# Nanobody swaps against a nucleotidyltransferase domain-containing protein

The target is a nucleotidyltransferase domain-containing protein from the Terrabacteria group.

Target sequence: MSATDDILDEVVRRIADQVHPRRVILFGSAARGQQHRDSDFDLLVVMPDGTHRRRTAQYLYAHLGSDRPPVDLVVATETDIELHGDTPGYIYRAALREGKELHAA

Starting nanobody, numbered sequentially along the chain: EVQLVESGGGLVQAGGSLRLSCVASGIDDGIYDMAWYRQPPGNERDWVATIEGRVTMYADSVKGRFTVSRDNAKNTLYLQMNSLEPEDTATYYCWDQDSKIWGQGTLVTVSS

This is the structural model for those sequences.
């Protein structure tokens, strides 16, 4: 288990407990091993279809607490991933190609 | 209904800067996931930059020169374009992923 996984274990556990995602994927500089101490961790949270993406992100920001590393949340549905997971211009492509899966249900 | 209105385009010399705006209306809970695209004359619409939540991405051709940002108090998406080149000449469109609505576009012409 990498040091990044250890740092994020509690955050991922809280996300899983609160909204029951299908997947949580670390992407961005931390997934590439290029994070700095001040860097936020980029997380793609893949939810079941029917999920309101913005409200789920807002809910998570409000309920993950302040005793955690800073994170940037991107919420997508399974259909978003199916349709746009390889489409230029969607954040999902980078996350799926370079990301590290931290949770799968 | 969602409407997107771009502005800020114009004629600028190579090396110059422009700031584009996209004002969104009809979105109940603010903007979240939006992008800029551009269509050069006689060509297909190409992706330029995306903002989703606080995460940004850029096409390789604009990295380091363009910055996308958002002001939710004004329901406005911005594209700051620096070090413009003639190849940046295009009609620039904003795109809202949730509503699947395009704006009408704003023309940017970069002269040498």
């Amino acid at each position: 288990m990498s040091a990044t996984d250890d740092i994020l274990d509690e955050v991922v556990r809280r996300i899983a407990d609160q909204v029951h995602p299908r997947r949580v994927i670390l992407f961005g500089s931390a997934a590439r091993g290029q994070q700095h101490r001040d860097s936020d961790f980029d997380l793609l949270v893949v939810m079941p279809d029917g999920t309101h993406r913005r409200r789920t992100a807002q809910y998570l920001y409000a309920h993950l607490g302040s005793d955690r590393p800073p994170v940037d949340l991107v919420v997508a549905t399974e259909t978003d991933i199916e349709l746009h997971g390889d489409t230029p211009g969607y954040i999902y492509r980078a996350a799926l190609r370079e990301g590290k899966e931290l949770h799968a249900a | 209904e969602v409407q997107l209105v771009e502005s800020g385009g114009g004629l600028v010399q190579a090396g110059g800067s422009l700031r584009l705006s996209c004002v969104a209306s009809g979105i109940d809970d603010g903007i979240y996931d939006m992008a800029w695209y551009r269509q050069p004359p006689g060509n297909e619409r190409d992706w330029v930059a995306t903002i989703e939540g606080r995460v940004t991405m850029y096409a390789d051709s604009v990295k380091g020169r363009f910055t996308v940002s958002r002001d939710n108090a004004k329901n406005t998406l911005y594209l700051q374009m620096n070090s413009l080149e003639p190849e940046d000449t295009a009609t620039y469109y904003c795109w809202d992923q949730d509503s699947k609505i395009w704006g009408q576009g704003t023309l940017v012409t970069v002269s040498s």

All structures and binding effects described here come from computation, not measurement.

## CDR2 and CDR1 at the target surface

The first trial, T50V in the binder's CDR2, is predicted to leave binding about unchanged. T50 hydrogen-bonds to the backbone of target G89 and touches target I91. Valine, similar in shape but without a hydroxyl, keeps only the I91 contact, and binder Y32 and M57 also lose contacts. The starting design remains the parent, the running best on which each swap is made.

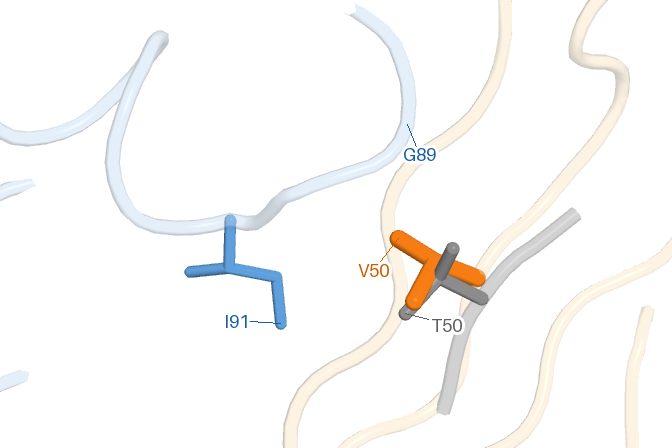
The T50V swap beside target G89 and I91, with the old side chain gray, the new one orange and target residues blue. Here and below, any dashes link polar atoms that lie close in one sampled model; the text counts only contacts that most of the models share.

R54T, also in CDR2, is predicted to impair binding. The binder's arginine lies against target Y61 and forms a salt bridge with target D72. Threonine is short and uncharged, and probably cannot do either job. The variant cannot be placed reliably on the target and is dropped.

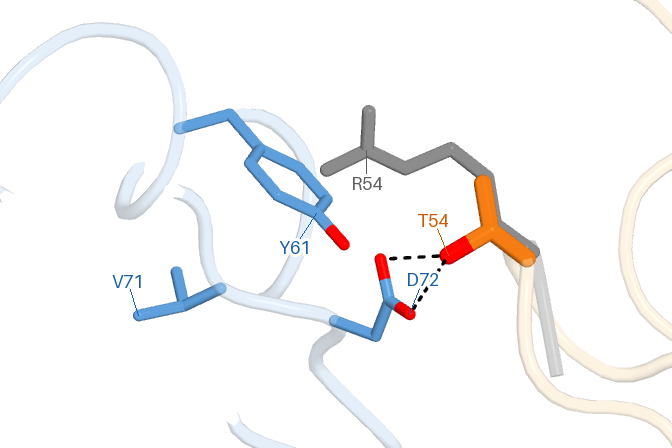
Binder R54T with target Y61, V71 and D72.

Y32T in CDR1 is likewise expected to impair binding. The tyrosine rests against target R53, R54 and A57 and hydrogen-bonds to the backbone of target V75. The variant yields no trustworthy complex and is discarded; plausibly, threonine is too small to cover this helical surface.

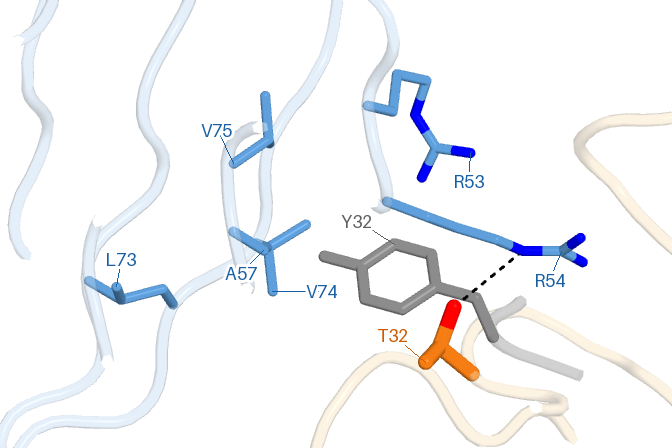
Y32T with target R53, R54, A57 and V75.

## CDR1 beside target R54

For I31Y, predicted binding stays about level, and the parent stands. Binder I31 hydrogen-bonds to target R54 through its backbone, whereas tyrosine only grazes that residue. The aromatic ring seems to find nothing useful to rest against.

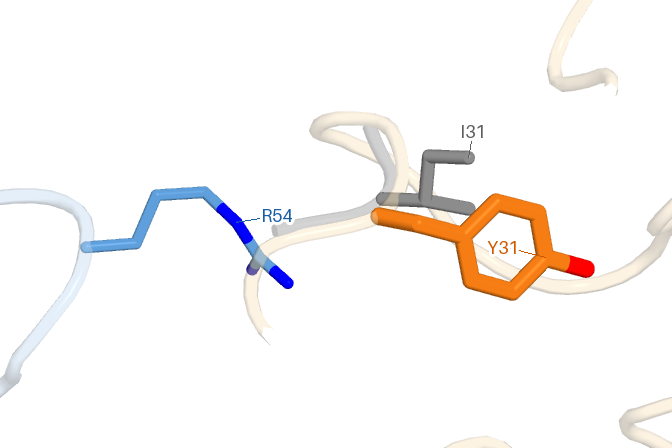
I31Y beside target R54.

D29N also makes little predicted difference and is not kept. Binder D29 touches target R54 and forms a backbone hydrogen bond with it. The neutral asparagine meets target Q58 instead, while binder E52 gains contact with target Y92, so gains may offset losses.

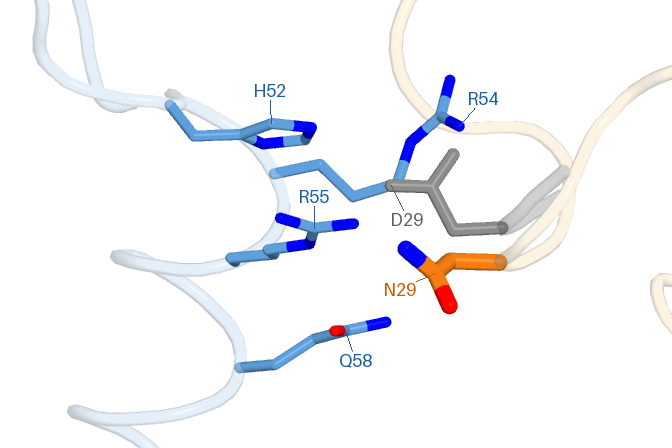
D29N with target H52, R54, R55 and Q58.

The next trial, I31T, is again predicted to be neutral, leaving the parent in place. Threonine loses the backbone bond to target R54 and makes no lasting contact, while binder Y32 shifts its hydrogen bond from target V75 to L73. With both larger and smaller residues tolerated, position 31 appears to matter little.

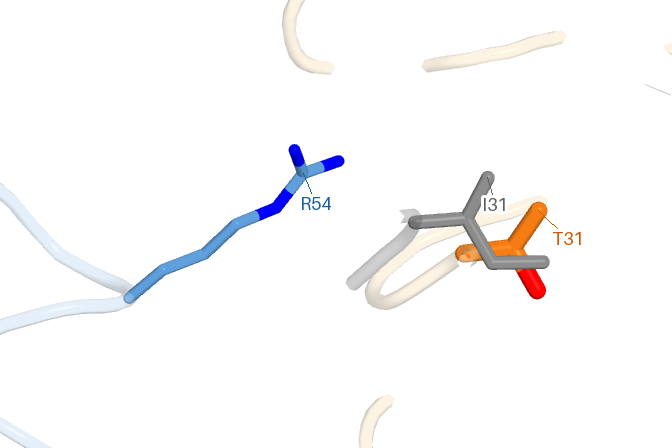
I31T beside target R54.

## CDR3 and CDR2 around the G89–Y92 segment

K100E, a charge reversal in CDR3, is predicted to improve binding and gives a new parent. Neither lysine nor glutamate touches the target consistently. Elsewhere, binder W95 gains contact with target Y90, while binder Y32 and M57 lose contacts. These changes do not explain the gain, though a longer-range electrostatic effect is conceivable.

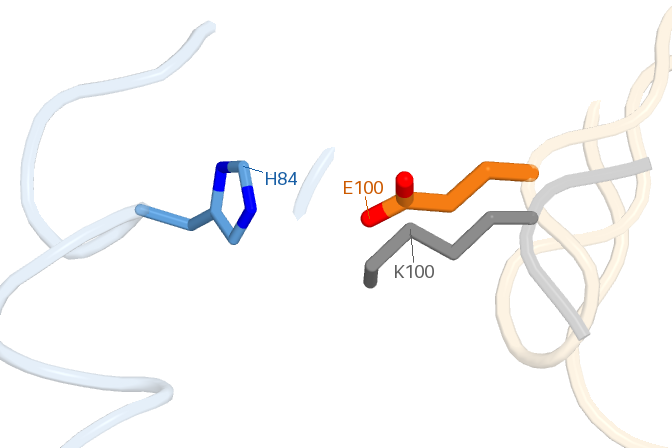
K100E with target H84.

In CDR2, E52Q is predicted to improve binding greatly and is carried forward. Glutamate forms a salt bridge with target R53 and touches V74. Glutamine instead settles against target I91 and Y92, hydrogen-bonding to the backbone of the first and also to the second. Its amide can donate hydrogen bonds, which a charged carboxylate cannot, and this probably suits the site. Binder W47 and M57 gain contacts with target P88 and Y90, respectively, although binder T50 loses touch with I91.

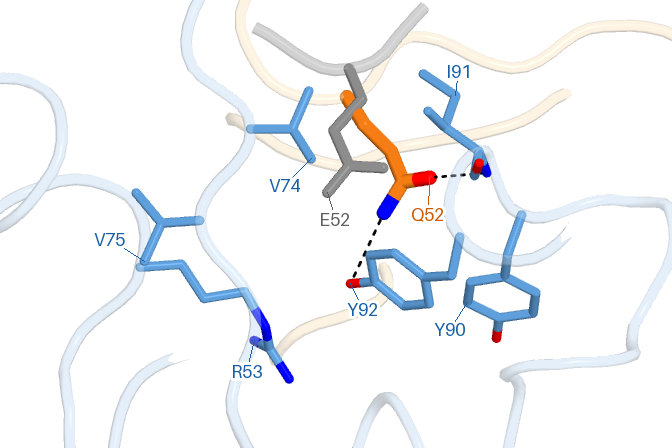
E52Q with target R53, V74, I91 and Y92.

Shortening a CDR3 side chain with Q97N is predicted to impair binding, so glutamine stays. Q97 lies against target R53 and Y90 and hydrogen-bonds to Y92. Asparagine offers the same amide on a chain one carbon shorter and only brushes these residues, suggesting that reach matters here.

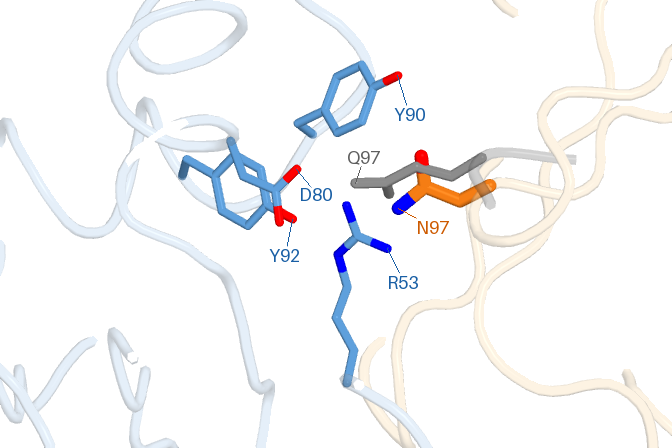
Q97N with target R53, D80, Y90 and Y92.

The Q52P trial is predicted to impair binding severely and is set aside. Proline has no amide side chain to reproduce glutamine's bonds to target I91 and Y92, and its ring may also distort CDR2. No dependable binding arrangement emerges.

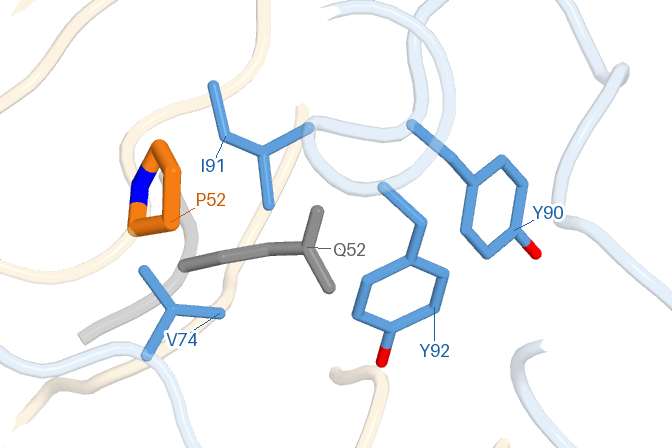
Q52P with target V74, Y90, I91 and Y92.

T50A is expected to impair binding, and the parent is unchanged. Threonine's hydrogen bond to the backbone of target G89 disappears, and alanine scarcely reaches that residue. A lone methyl group probably offers too little packing in return.

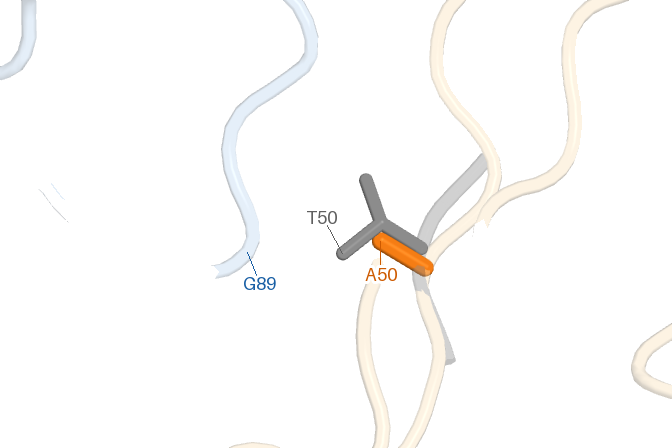
T50A beside target G89.

With Q52A, the prediction is again impaired binding, and Q52 is retained. Alanine touches target V74 and I91 but loses the hydrogen bonds and the Y92 contact, while binder W47 parts from target P88. Since alanine also lacks a charge, glutamine's advantage over glutamate likely involves its own interactions, beyond simply removing the acid.

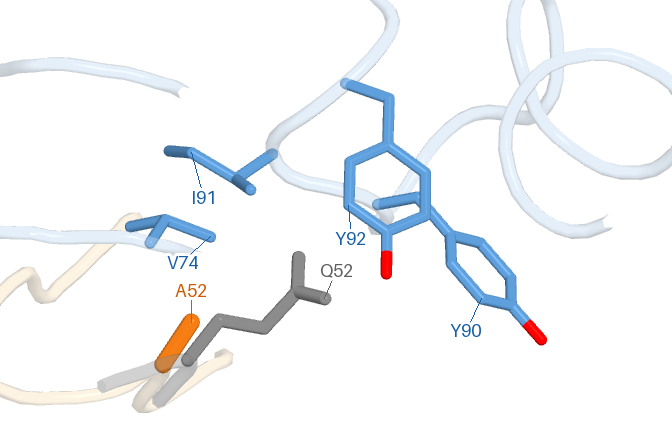
Q52A with target V74, Y90, I91 and Y92.

## CDR2 and CDR1 facing D72, I91 and R53

R54K in the binder leaves predicted binding essentially as it was and is not adopted. In this parent, arginine touches target Y61 and D72, and lysine retains only D72. Taken with R54T, this suggests that a long, basic side chain is useful here, although length and charge are not tested separately.

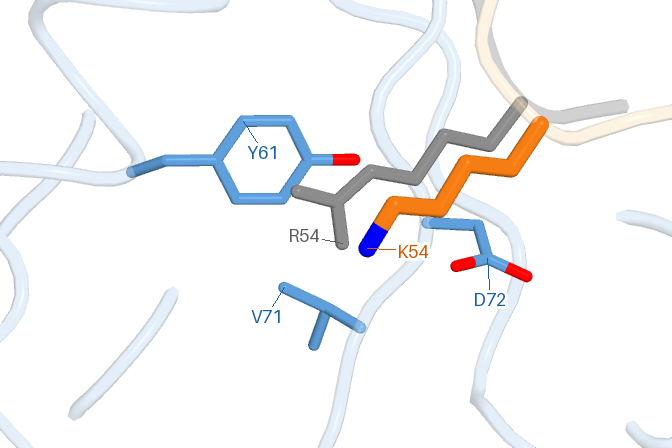
Binder R54K with target Y61, V71 and D72.

T50V, now tried alongside E52Q and K100E, is predicted to improve binding and becomes the parent. Valine trades the hydrogen bond to target G89 for close contact with both G89 and I91, and binder M57 also reaches G89. In the first trial, where this swap was neutral, threonine already touched I91. Here it does not, so valine may be restoring nonpolar contact lost when E52Q was introduced.

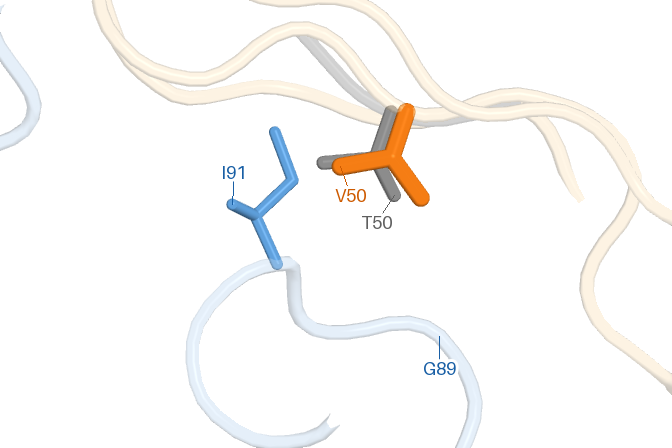
T50V with target G89 and I91.

D33P in CDR1 is predicted to impair binding sharply and is rejected. Aspartate's salt bridge with target R53 gives way to a proline contact with target I91, and the binder shifts position. Binder D29 and G30 lose their backbone bonds to target R54, and D29's new salt bridge to that residue does not appear to compensate. The lost charge, the constrained backbone or both could be responsible.

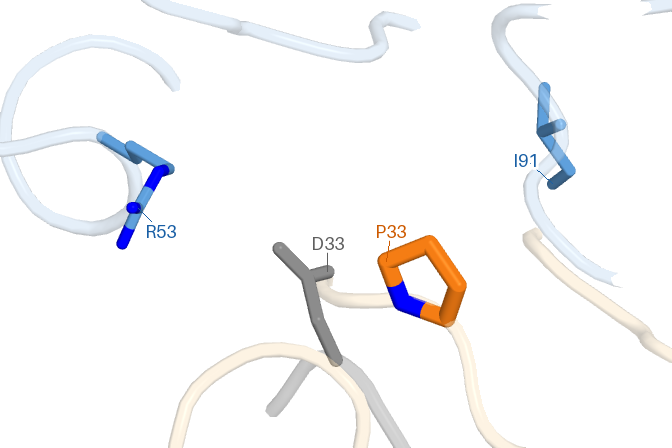
D33P with target R53 and I91.

A large predicted impairment also follows V50Y, so valine stays. Tyrosine keeps contact with target G89 but exchanges I91 for Y90. Binder M57 loses G89 and Y90, and binder Q52 no longer rests against Y92. The bulky ring probably crowds its neighbors away from the target loop.

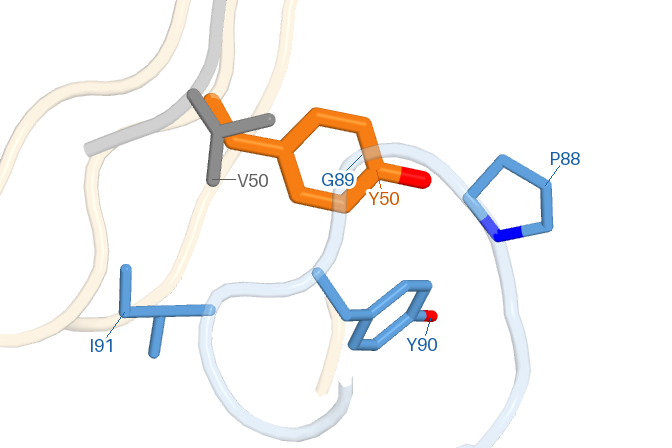
V50Y with target P88, G89, Y90 and I91.

## What the target wants from a binder

The best design carries T50V, E52Q and K100E. It is predicted to bind far better than the starting nanobody, and its interface is modelled with confidence.

Final sequence: EVQLVESGGGLVQAGGSLRLSCVASGIDDGIYDMAWYRQPPGNERDWVAVIQGRVTMYADSVKGRFTVSRDNAKNTLYLQMNSLEPEDTATYYCWDQDSEIWGQGTLVTVSS

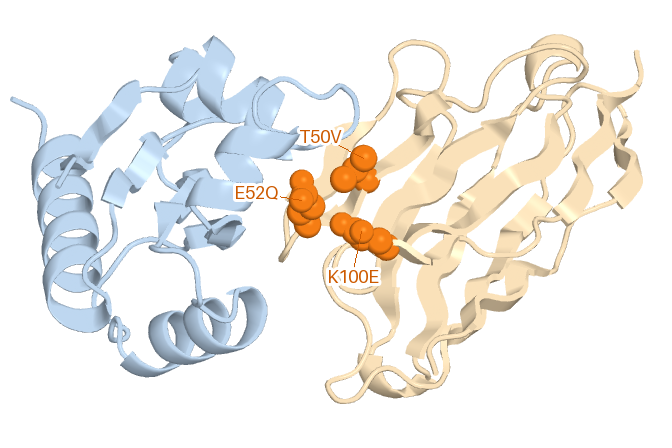
The whole final complex, with the target pale blue, the binder pale orange and side chains that differ from the start as orange spheres.

Against target P88 to Y92, the predictions favor close packing and well-placed amides. Binder position 52 does best with glutamine, which bonds to target I91 and Y92, and position 97 needs glutamine's reach toward Y92. With Q52 and E100 present, position 50 prefers a medium-sized, branched, nonpolar residue such as valine. Binder W47 and M57 also cover this segment, and V55 meets target F27, V74 and I91, but these positions are untested.

Elsewhere, the predictions favor tyrosine at binder position 32 against target R54, aspartate at 33 opposite target R53, and arginine or lysine at 54 near target D72. Binder D98, also untested, pairs with target R53. Glutamate is preferred to lysine at position 100 for unclear reasons, while positions 29 and 31 tolerate the swaps tried. The predictions argue against proline at 33 or 52, shortened side chains at 32, 52, 54 or 97, and either very small or bulky residues at 50.